The target is dihydrodipicolinate reductase from *Pseudooceanicola marinus*; the chain modelled may be only one domain of it.

Target sequence: MSLSHHTVPHGLCALACLAFLSPPAEASDTHTISNRNDFVALVAGAQLSALGVTMRIDGDGRIRGEMLGTGLSGRWHWRDDLFCRQLSWGDRRSKEECQTVTLISQTLRFTSDAGEGQSKDFWLRR

The site posed a mixed chemical problem. Its floor was a strand surface of nonpolar side chains, Ala50, Val53, Met55, Met67, Leu72, Leu87 and Phe122, with the loop residues Leu51, Gly52 and Leu68 beside it. Around this greasy patch stood Lys120, Arg85 and Arg92, all positively charged, and the broad ring of Trp89. A binder therefore had to cover the nonpolar floor without burying unpaired charge, and still satisfy a polar, cationic rim.

The starting design was a three-helix minibinder of 63 residues.

Starting design: VLAFLKFLFKNLKNNDSNEKVKEAFEILEKMSEKYSKEGGPKKEELRKIIDFFIELIAEFYFQ

Computed backbone of the complex, before any changes:
């Protein structure tokens, strides 16, 4: 007397429809700046603008600009794939912050905490 | 100056839902109402207003 088991789980047939590879949607104009030389080439001679703020980032590690007409200055260096900077205005001085840099069309996006924090956008003007 | 600051912070509010930006715009609206009845801020008041908003801008962009 042969013994046979019965069961075929019907749920496995439905999973075949999910076996395809669906590529993620991609932002075609997005480019992460991963090294110092590319960063300098991008910002040299450009003005970075946001509402109430203008800045210029020099290849020698200086930052110059203003907030509502008040002078803004700073220093930067590149470390690994990060833009690390410290800023001063009036009697105030920021902490050093290391950020990822992403070019999105004509906008530079700086993302704090090595890319894990908040992002702020500056328009590039030449 | 107040009109420029209102324009600036209105655009920030519209493009970013940051609570500090919303608060700054509300403060600017109240100042605008006050100073429209008084003919604008005095020089000393204007300096204090500008310094206040410089610190808000710095906090928004560089904190």
């Amino acid at each position: 007397m042969s013994l046979s088991h019965h069961t075929v789980p019907h749920g496995l047939c439905a999973l075949a429809c999910l076996a395809f590879l669906s590529p993620p949607a991609e932002a075609s104009d997005t480019h992460t700046i991963s090294n110092r030389n590319d960063f300098v080439a991008l910002v040299a001679g450009a003005q970075l603008s946001a509402l109430g703020v203008t800045m210029r980032i020099d290849g020698d590690g200086r930052i110059r600009g203003e907030m509502l007409g008040t002078g803004l200055s700073g220093r930067w260096h590149w470390r690994d794939d990060l833009f690390c900077r410290q800023l001063s205005w009036g009697d105030r001085r920021s902490k050093e912050e290391c950020q990822t840099v992403t070019l999105i069309s004509q906008t530079l996006r700086f993302t704090s905490d090595a890319g894990e924090g908040q992002s702020k956008d500056f328009w590039l003007r030449r | 100056v107040l009109a420029f600051l209102k324009f600036l912070f209105k655009n920030l509010k519209n493009n970013d839902s940051n609570e500090k930006v919303k608060e700054a715009f509300e403060i600017l609206e109240k100042m605008s109402e006050k100073y429209s009845k008084e003919g604008g801020p005095k020089k000393e008041e204007l300096r204090k207003i500008i310094d206040f908003f410089i610190e808000l801008i710095a906090e928004f962009y560089f904190q």

Its helix 1 lay over the target's loops, with Phe4 and Leu5 on Leu68, Leu8 on Leu51 and Gly52, and Asn11 and Leu12 on Leu51. Helix 3 covered the strands and rim: Ile54, Ile57, Ala58, Tyr61 and Phe62 met mostly nonpolar residues, Glu55 paired with Arg92 and hydrogen-bonded to Trp89, and Phe60 lay against Lys120. All structures and binding effects described here were computed; none was measured in the laboratory. Each mutant was compared with the template, meaning the best design up to that point.

## Mutant 1: Phe53Met

With Phe53Met, a replacement in helix 3, the binder was predicted to bind the target about as tightly as the template, which was kept. Phe53 had only grazed the target's Leu68, and Met53 did the same. One nonpolar side chain had replaced another at the margin of the interface, so little was probably at stake.

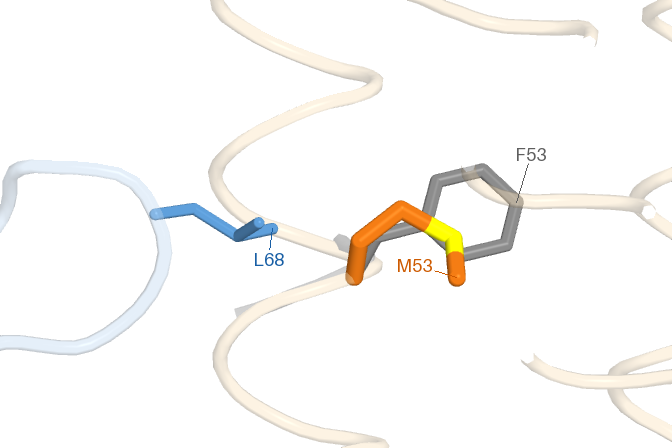
Close-up of Phe53Met beside the target's Leu68, with the old side chain in gray, the new one in orange and the target in blue. Here and below, any dashes link polar atoms that lie close in one sampled model; the description keeps to bonds found in a majority of the models.

## Mutant 2: Ile57Trp/Phe60Gln

With Ile57Trp/Phe60Gln in place, both in helix 3, the binder was predicted to underperform the template, which was retained. Ile57 had covered the target's Met67 and Leu68, and Phe60 had lain against Lys120. The model gave no reliable placement for the mutant, so neither new contact could be read. Trp57 may have been too bulky and Gln60 too polar, but the pair was not separated.

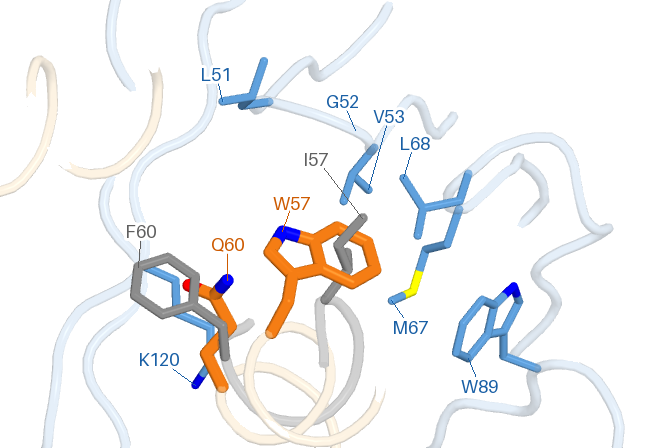
Close-up of Ile57Trp/Phe60Gln near the target's Met67, Leu68, Trp89 and Lys120.

## Mutant 3: Ala58Val

The Ala58Val variant, modelled in complex with the target, was seemingly a weaker binder, and the template stood. Ala58, in helix 3, had touched the target's Met67 and Trp89. With Val58 the predicted pose was no longer dependable. This was a single replacement, so the predicted loss belonged to it; the likeliest reason is that the larger side chain did not fit where alanine had.

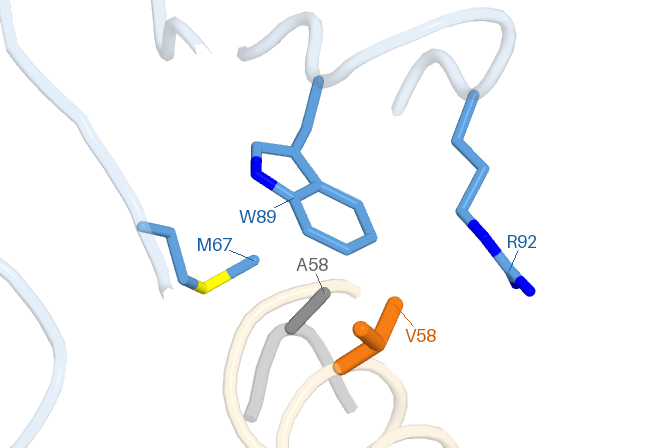
Close-up of Ala58Val near the target's Met67, Trp89 and Arg92.

## Mutant 4: Phe53Lys/Phe60Tyr

For Phe53Lys/Phe60Tyr, the model expected binding to hold, and the template was unchanged. Lys53 now rested on the target's Leu68, while Tyr60 kept Phe60's contact with Lys120. Elsewhere, Leu8, Asn11 and Leu12 of the binder lost Leu51, whereas Phe25 reached it, Asp16 met Gln118 and Ile57 met Gly52. The gains and losses may have offset each other. Tyrosine retained the aromatic ring at position 60, which probably explains the preserved contact.

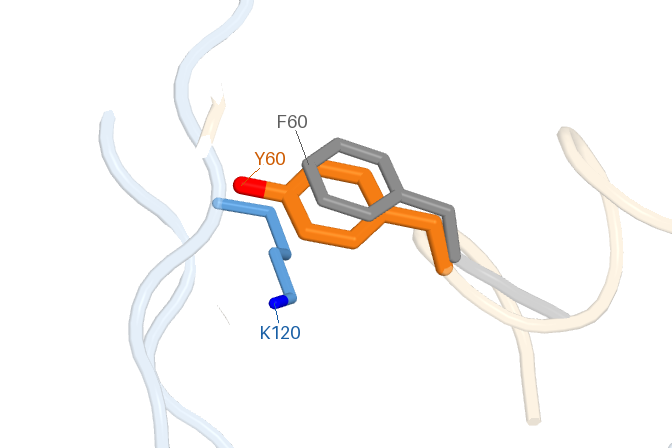
Close-up of Phe60Tyr, from the Phe53Lys/Phe60Tyr mutant, beside the target's Lys120.

## Mutant 5: Phe60Asp/Tyr61Met

The binder was changed by Phe60Asp/Tyr61Met, near the end of helix 3. What followed for binding, by prediction, was impairment, and the template was kept. Tyr61 had been a central residue: it lay among the target's Ala50, Val53, Lys120 and Phe122, and its side chain hydrogen-bonded to the backbone of Leu51. Methionine is nonpolar but has no hydroxyl with which to replace that bond. Phe60's aromatic contact with Lys120 was removed as well. No trustworthy pose emerged, and the two effects could not be told apart.

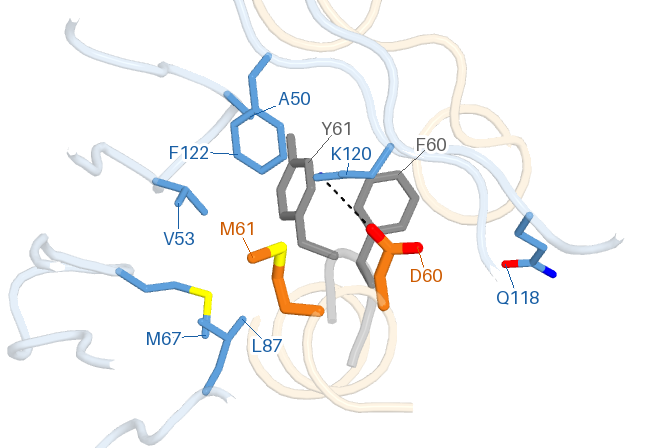
Close-up of Phe60Asp/Tyr61Met near the target's Ala50, Val53, Lys120 and Phe122.

## Mutant 6: Leu8Ile/Ile54Ala

With Leu8Ile/Ile54Ala, the binder appeared to bind the target far more tightly, by prediction, and this mutant became the template. Ile8, in helix 1, stayed on the target's Leu51 but gave up Gly52. Ala54, in helix 3, kept Leu68 and added Met67. Nearby, Ile57 gained Gly52 and Phe62 gained Trp89. The smaller Ala54 may have let helix 3 settle closer, but the two replacements were never tested apart.

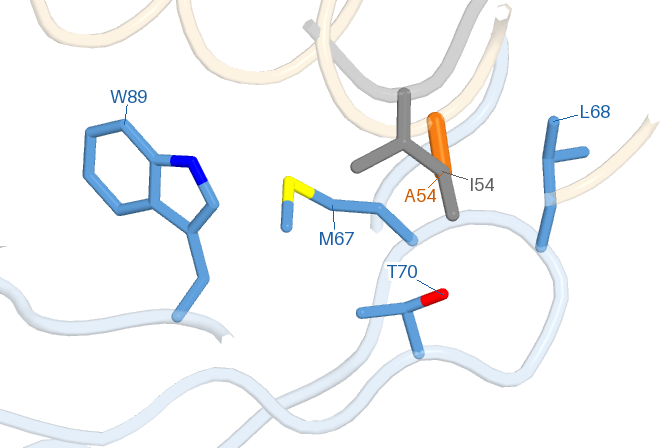
Close-up of Ile54Ala, from the Leu8Ile/Ile54Ala mutant, near the target's Met67, Leu68, Thr70 and Trp89.

## Mutant 7: Tyr61Glu/Gln63Phe

With Tyr61Glu/Gln63Phe in place, the binder was predicted to underperform the template by a wide margin, and the template remained. Tyr61 still held its nonpolar neighbors and its bond to the backbone of Leu51; Gln63, in the loop after helix 3, lay against the target's Trp89. The mutant had no pose worth reading. A negative charge among Ala50, Val53 and Phe122 was a plausible cause, though this pair alone could not show it.

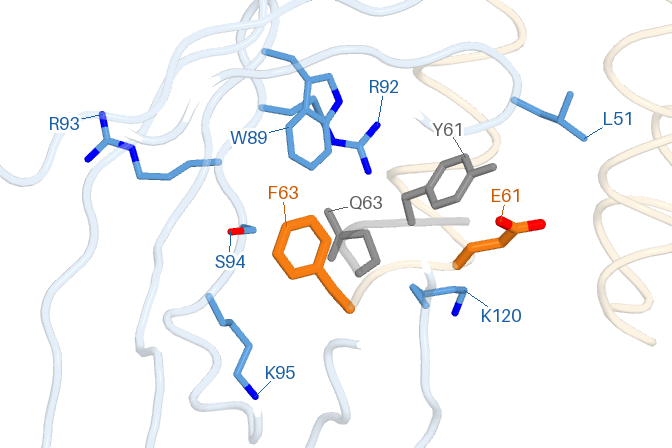
Tyr61Glu/Gln63Phe laid onto the earlier design's pose, near the target's Leu51, Trp89, Arg92 and Lys120.

## Mutant 8: Ala54Pro/Gln63Asn

The Ala54Pro/Gln63Asn variant, modelled in complex with the target, was seemingly a far weaker binder, and it was not carried forward. Ala54 had touched the target's Met67 and Leu68, and Gln63 had touched Trp89; neither contact could be traced in the mutant. Proline fits poorly within a helix, which makes Ala54Pro the likelier culprit, but Gln63Asn was not tested alone.

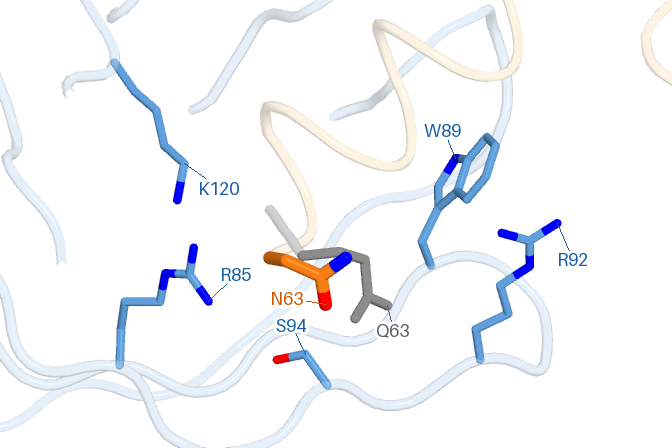
Close-up of Gln63Asn, from the Ala54Pro/Gln63Asn mutant, near the target's Arg85, Trp89, Arg92 and Lys120.

## Mutant 9: Val1Met

For Val1Met, the model expected binding to fall sharply, so the template was left alone. Val1 sat in the loop at the start of the chain and had no steady contact with the target. The mutant's pose was unreliable, and the contacts offer no explanation for so large a predicted loss from exchanging one nonpolar side chain for another.

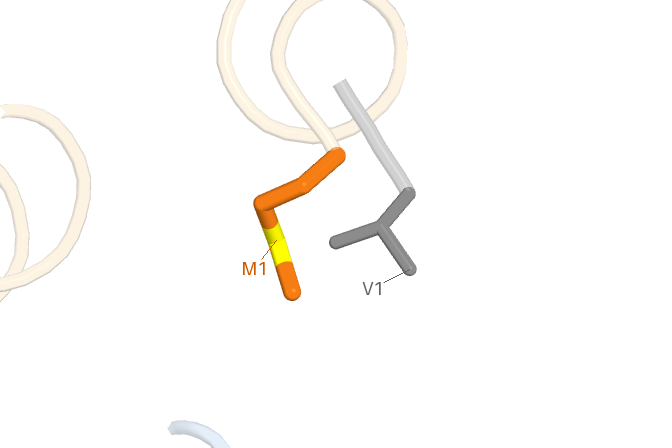
Close-up of Val1Met, with no target residue near enough to be drawn.

## Mutant 10: Ile8Val/Ile57Arg

The binder was changed by Ile8Val/Ile57Arg. What followed for binding was severe impairment, by prediction, and the template was retained. Ile8 had rested on the target's Leu51, and Ile57 on Gly52, Met67 and Leu68. No dependable pose replaced these contacts. Arginine would have brought a positive charge into nonpolar surroundings, a probable reason for the loss, whereas Ile8Val was a much milder change. The two were not separated.

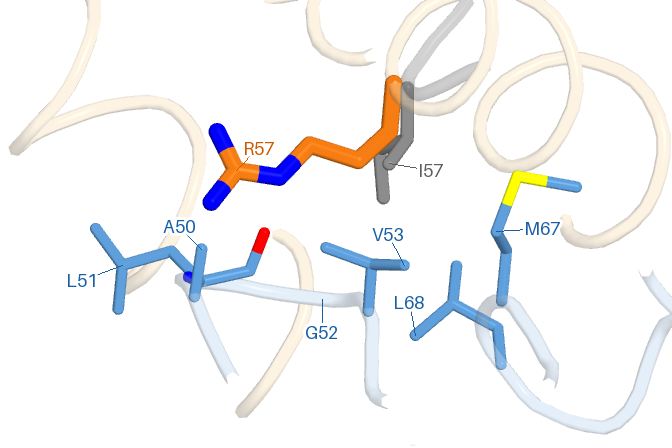
Ile57Arg, from the Ile8Val/Ile57Arg mutant, laid onto the earlier design's pose near the target's Leu51, Gly52, Met67 and Leu68.

## Mutant 11: Asp51Ser

With Asp51Ser, the binder was predicted to bind the target far less tightly, and the template stayed in place. Asp51, in helix 3, had made only marginal contact with the target's Thr70. The model could not place the mutant confidently. Serine is smaller and uncharged, but so slight a contact does not account for the size of the predicted drop.

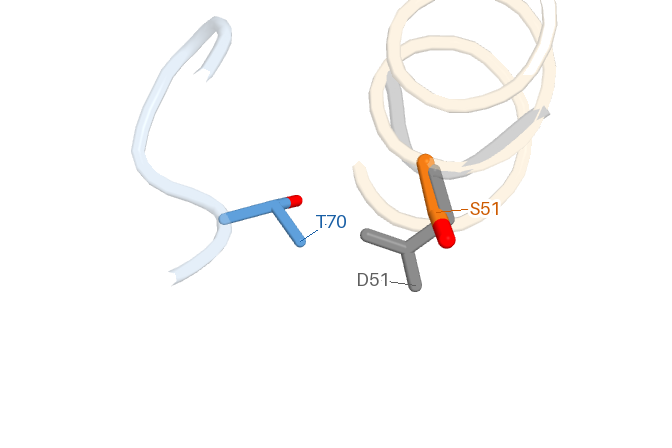
Asp51Ser laid onto the earlier design's pose, beside the target's Thr70.

## Mutant 12: Phe60Tyr/Tyr61Asp

With Phe60Tyr/Tyr61Asp in place, the binder was predicted to fall far short of the template, which was kept. In the template, Phe60 lay against the target's Lys120 and also hydrogen-bonded to it through its own backbone. Tyr61 filled the nonpolar patch and bonded to the backbone of Leu51. Neither set of contacts was recovered in a credible pose. Phe60Tyr had come at no predicted cost in the Phe53Lys pair, so suspicion falls on the short, charged Asp61.

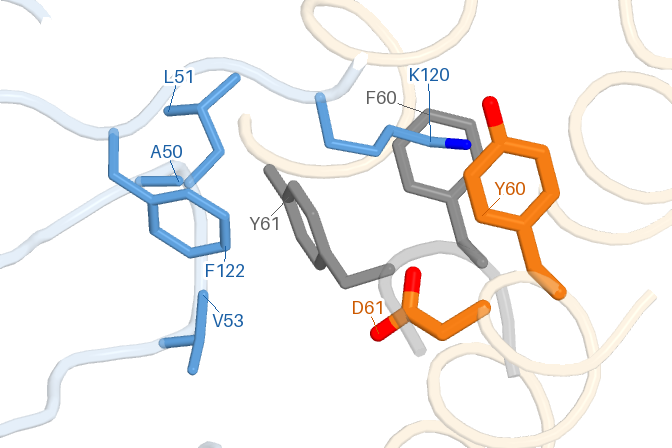
Phe60Tyr/Tyr61Asp laid onto the earlier design's pose, near the target's Ala50, Leu51, Val53, Lys120 and Phe122.

## Mutant 13: Leu12Glu/Tyr61Phe

The Leu12Glu/Tyr61Phe variant, modelled in complex with the target, was seemingly a far weaker binder, and the template stood. Leu12, in helix 1, had covered the target's Leu51, a poor partner for a charged glutamate. Phe61 would have kept the aromatic ring but lost the hydroxyl, and with it the side-chain bond to Leu51's backbone. Either change could have contributed; the pose was too uncertain to apportion the loss.

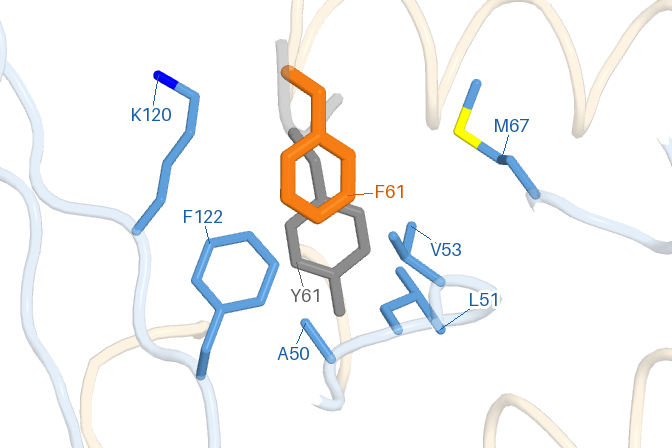
Close-up of Tyr61Phe, from the Leu12Glu/Tyr61Phe mutant, near the target's Ala50, Leu51, Val53, Lys120 and Phe122.

## Mutant 14: Tyr61Glu

For Tyr61Glu, the model expected binding to fall steeply, and the template was unchanged. Here the replacement stood alone, so it sufficed for a large predicted loss without any change at Gln63. Although the target's Lys120 was close by, a possible attraction to it evidently did not compensate in the prediction. Glutamate lacks tyrosine's ring and would have placed a charge beside Ala50, Val53 and Phe122, the probable reason that no sound pose was found.

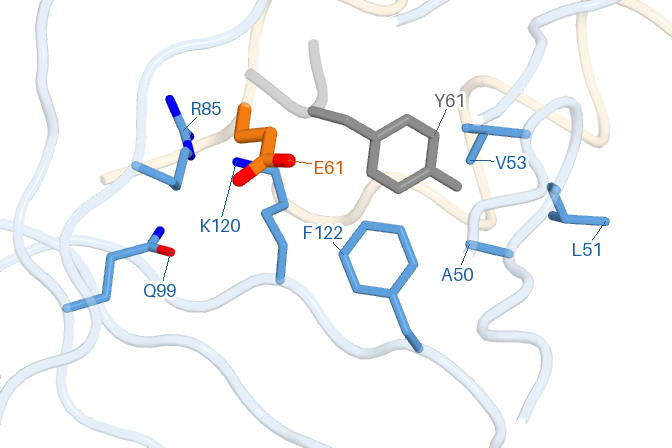
Tyr61Glu laid onto the earlier design's pose, near the target's Ala50, Leu51, Val53, Lys120 and Phe122.

## Mutant 15: Ala54Val/Glu55Asp

The binder was changed by Ala54Val/Glu55Asp. What followed for binding was a clear predicted enhancement, and this mutant became the new template. Val54 kept the target's Met67 and Leu68 and added Thr70 and Trp89. Asp55 preserved everything Glu55 had done: the salt bridge with Arg92 and the hydrogen bond to Trp89. Ile8 moved from Leu51 to Gly52 and Leu68, while Ile57 lost Gly52 and Phe62 lost Trp89. The broader nonpolar contact of Val54 probably helped, though the pair was not split.

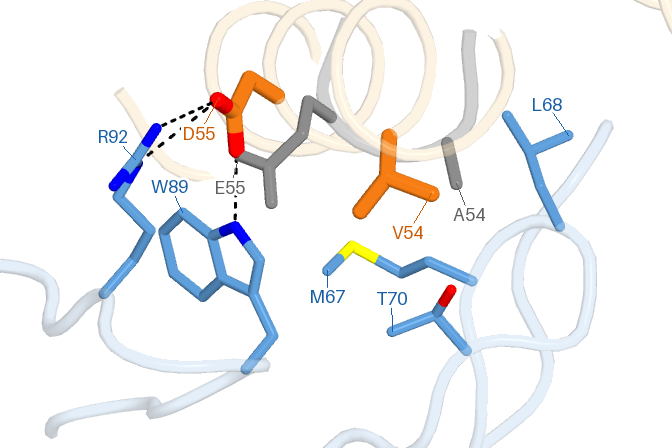
Close-up of Ala54Val/Glu55Asp near the target's Met67, Leu68, Thr70, Trp89 and Arg92.

## Mutant 16: Phe4Tyr

With Phe4Tyr, in helix 1, the binder appeared to bind the target more tightly, by prediction, and the replacement was carried forward. Tyr4 stayed on the target's Leu68, as its aromatic ring would allow, and Ile8 regained Leu51. The added hydroxyl made no recorded bond to the target, so the contacts explain the improvement only in part.

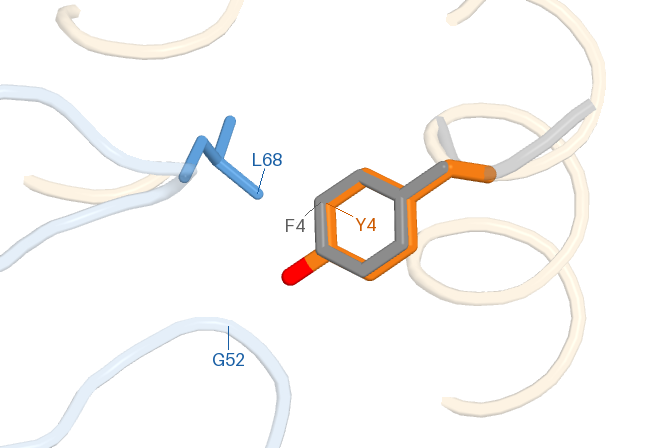
Close-up of Phe4Tyr near the target's Gly52 and Leu68.

## Mutant 17: Asp16Ser/Phe60Tyr

With Asp16Ser/Phe60Tyr in place, the binder was predicted to match the template, which was kept. Position 16, in a loop, had no steady contact with the target before or after. Tyr60 retained both the packing against Lys120 and the backbone hydrogen bond to it. Ile8 lost Gly52 and Leu68, and Leu12 lost Leu51, yet the predicted binding did not suffer appreciably; the contacts do not say why.

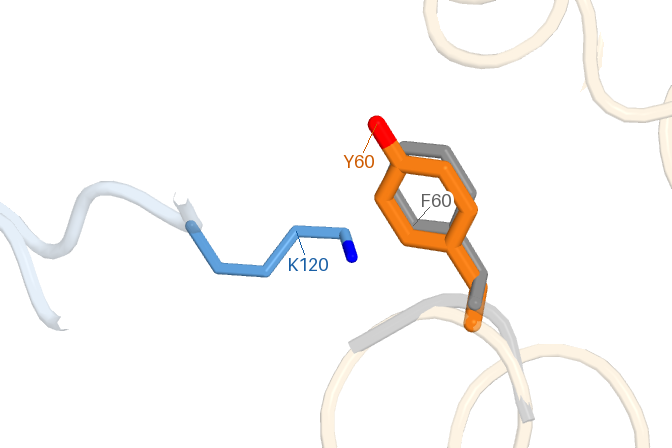
Close-up of Phe60Tyr, from the Asp16Ser/Phe60Tyr mutant, beside the target's Lys120.

## The final design and what the site favors

The best design overall was the Phe4Tyr mutant, which also carried Leu8Ile, Ile54Val and Glu55Asp relative to the start. It was predicted to bind far better than the starting design.

Final design: VLAYLKFIFKNLKNNDSNEKVKEAFEILEKMSEKYSKEGGPKKEELRKIIDFFVDLIAEFYFQ

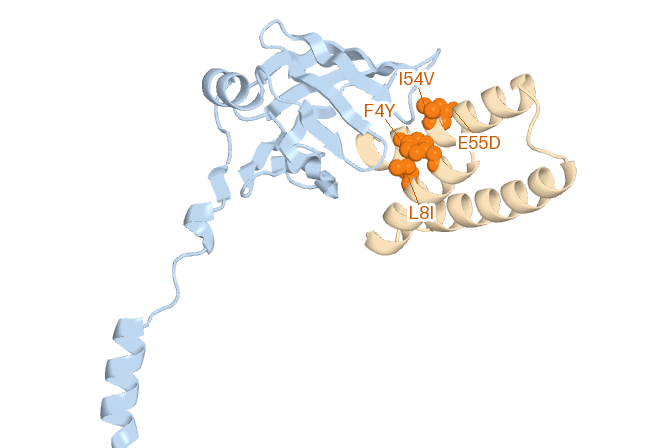
The whole final complex, with the target in pale blue, the binder in pale orange and the side chains that differ from the start as orange spheres.

The predictions favor a binder whose helix 3 carries most of the interface. Position 61 calls for tyrosine: its ring suits the nonpolar patch around the target's Ala50, Val53 and Phe122, and its hydroxyl reaches the backbone of Leu51. Glutamate there was costly by itself, and aspartate, methionine and phenylalanine all appeared in losing pairs. Phe62, never varied, covers the nonpolar floor from Val53 to Phe122 and bonds to Arg85 through its own backbone.

Position 58 favors small alanine over valine. Position 57 seems to want a nonpolar side chain of isoleucine's size, since tryptophan and arginine both came in losing pairs. At position 54, alanine and then valine accompanied predicted gains, and proline a large loss, always alongside another replacement. Position 55 needs a negative charge for the target's Arg92; aspartate served there as glutamate had. Position 60 accepts phenylalanine or tyrosine against Lys120, while glutamine and aspartate fared worse in pairs.

In helix 1, the predictions favor tyrosine at position 4 and nonpolar side chains at positions 5, 8 and 12, facing the target's Leu51 and Leu68. What to avoid, above all, is charge set into the nonpolar patch. Caution is also due at Val1 and Asp51, where single replacements were predicted to be very costly for reasons the contacts do not reveal. Position 53, at the margin, appears more forgiving.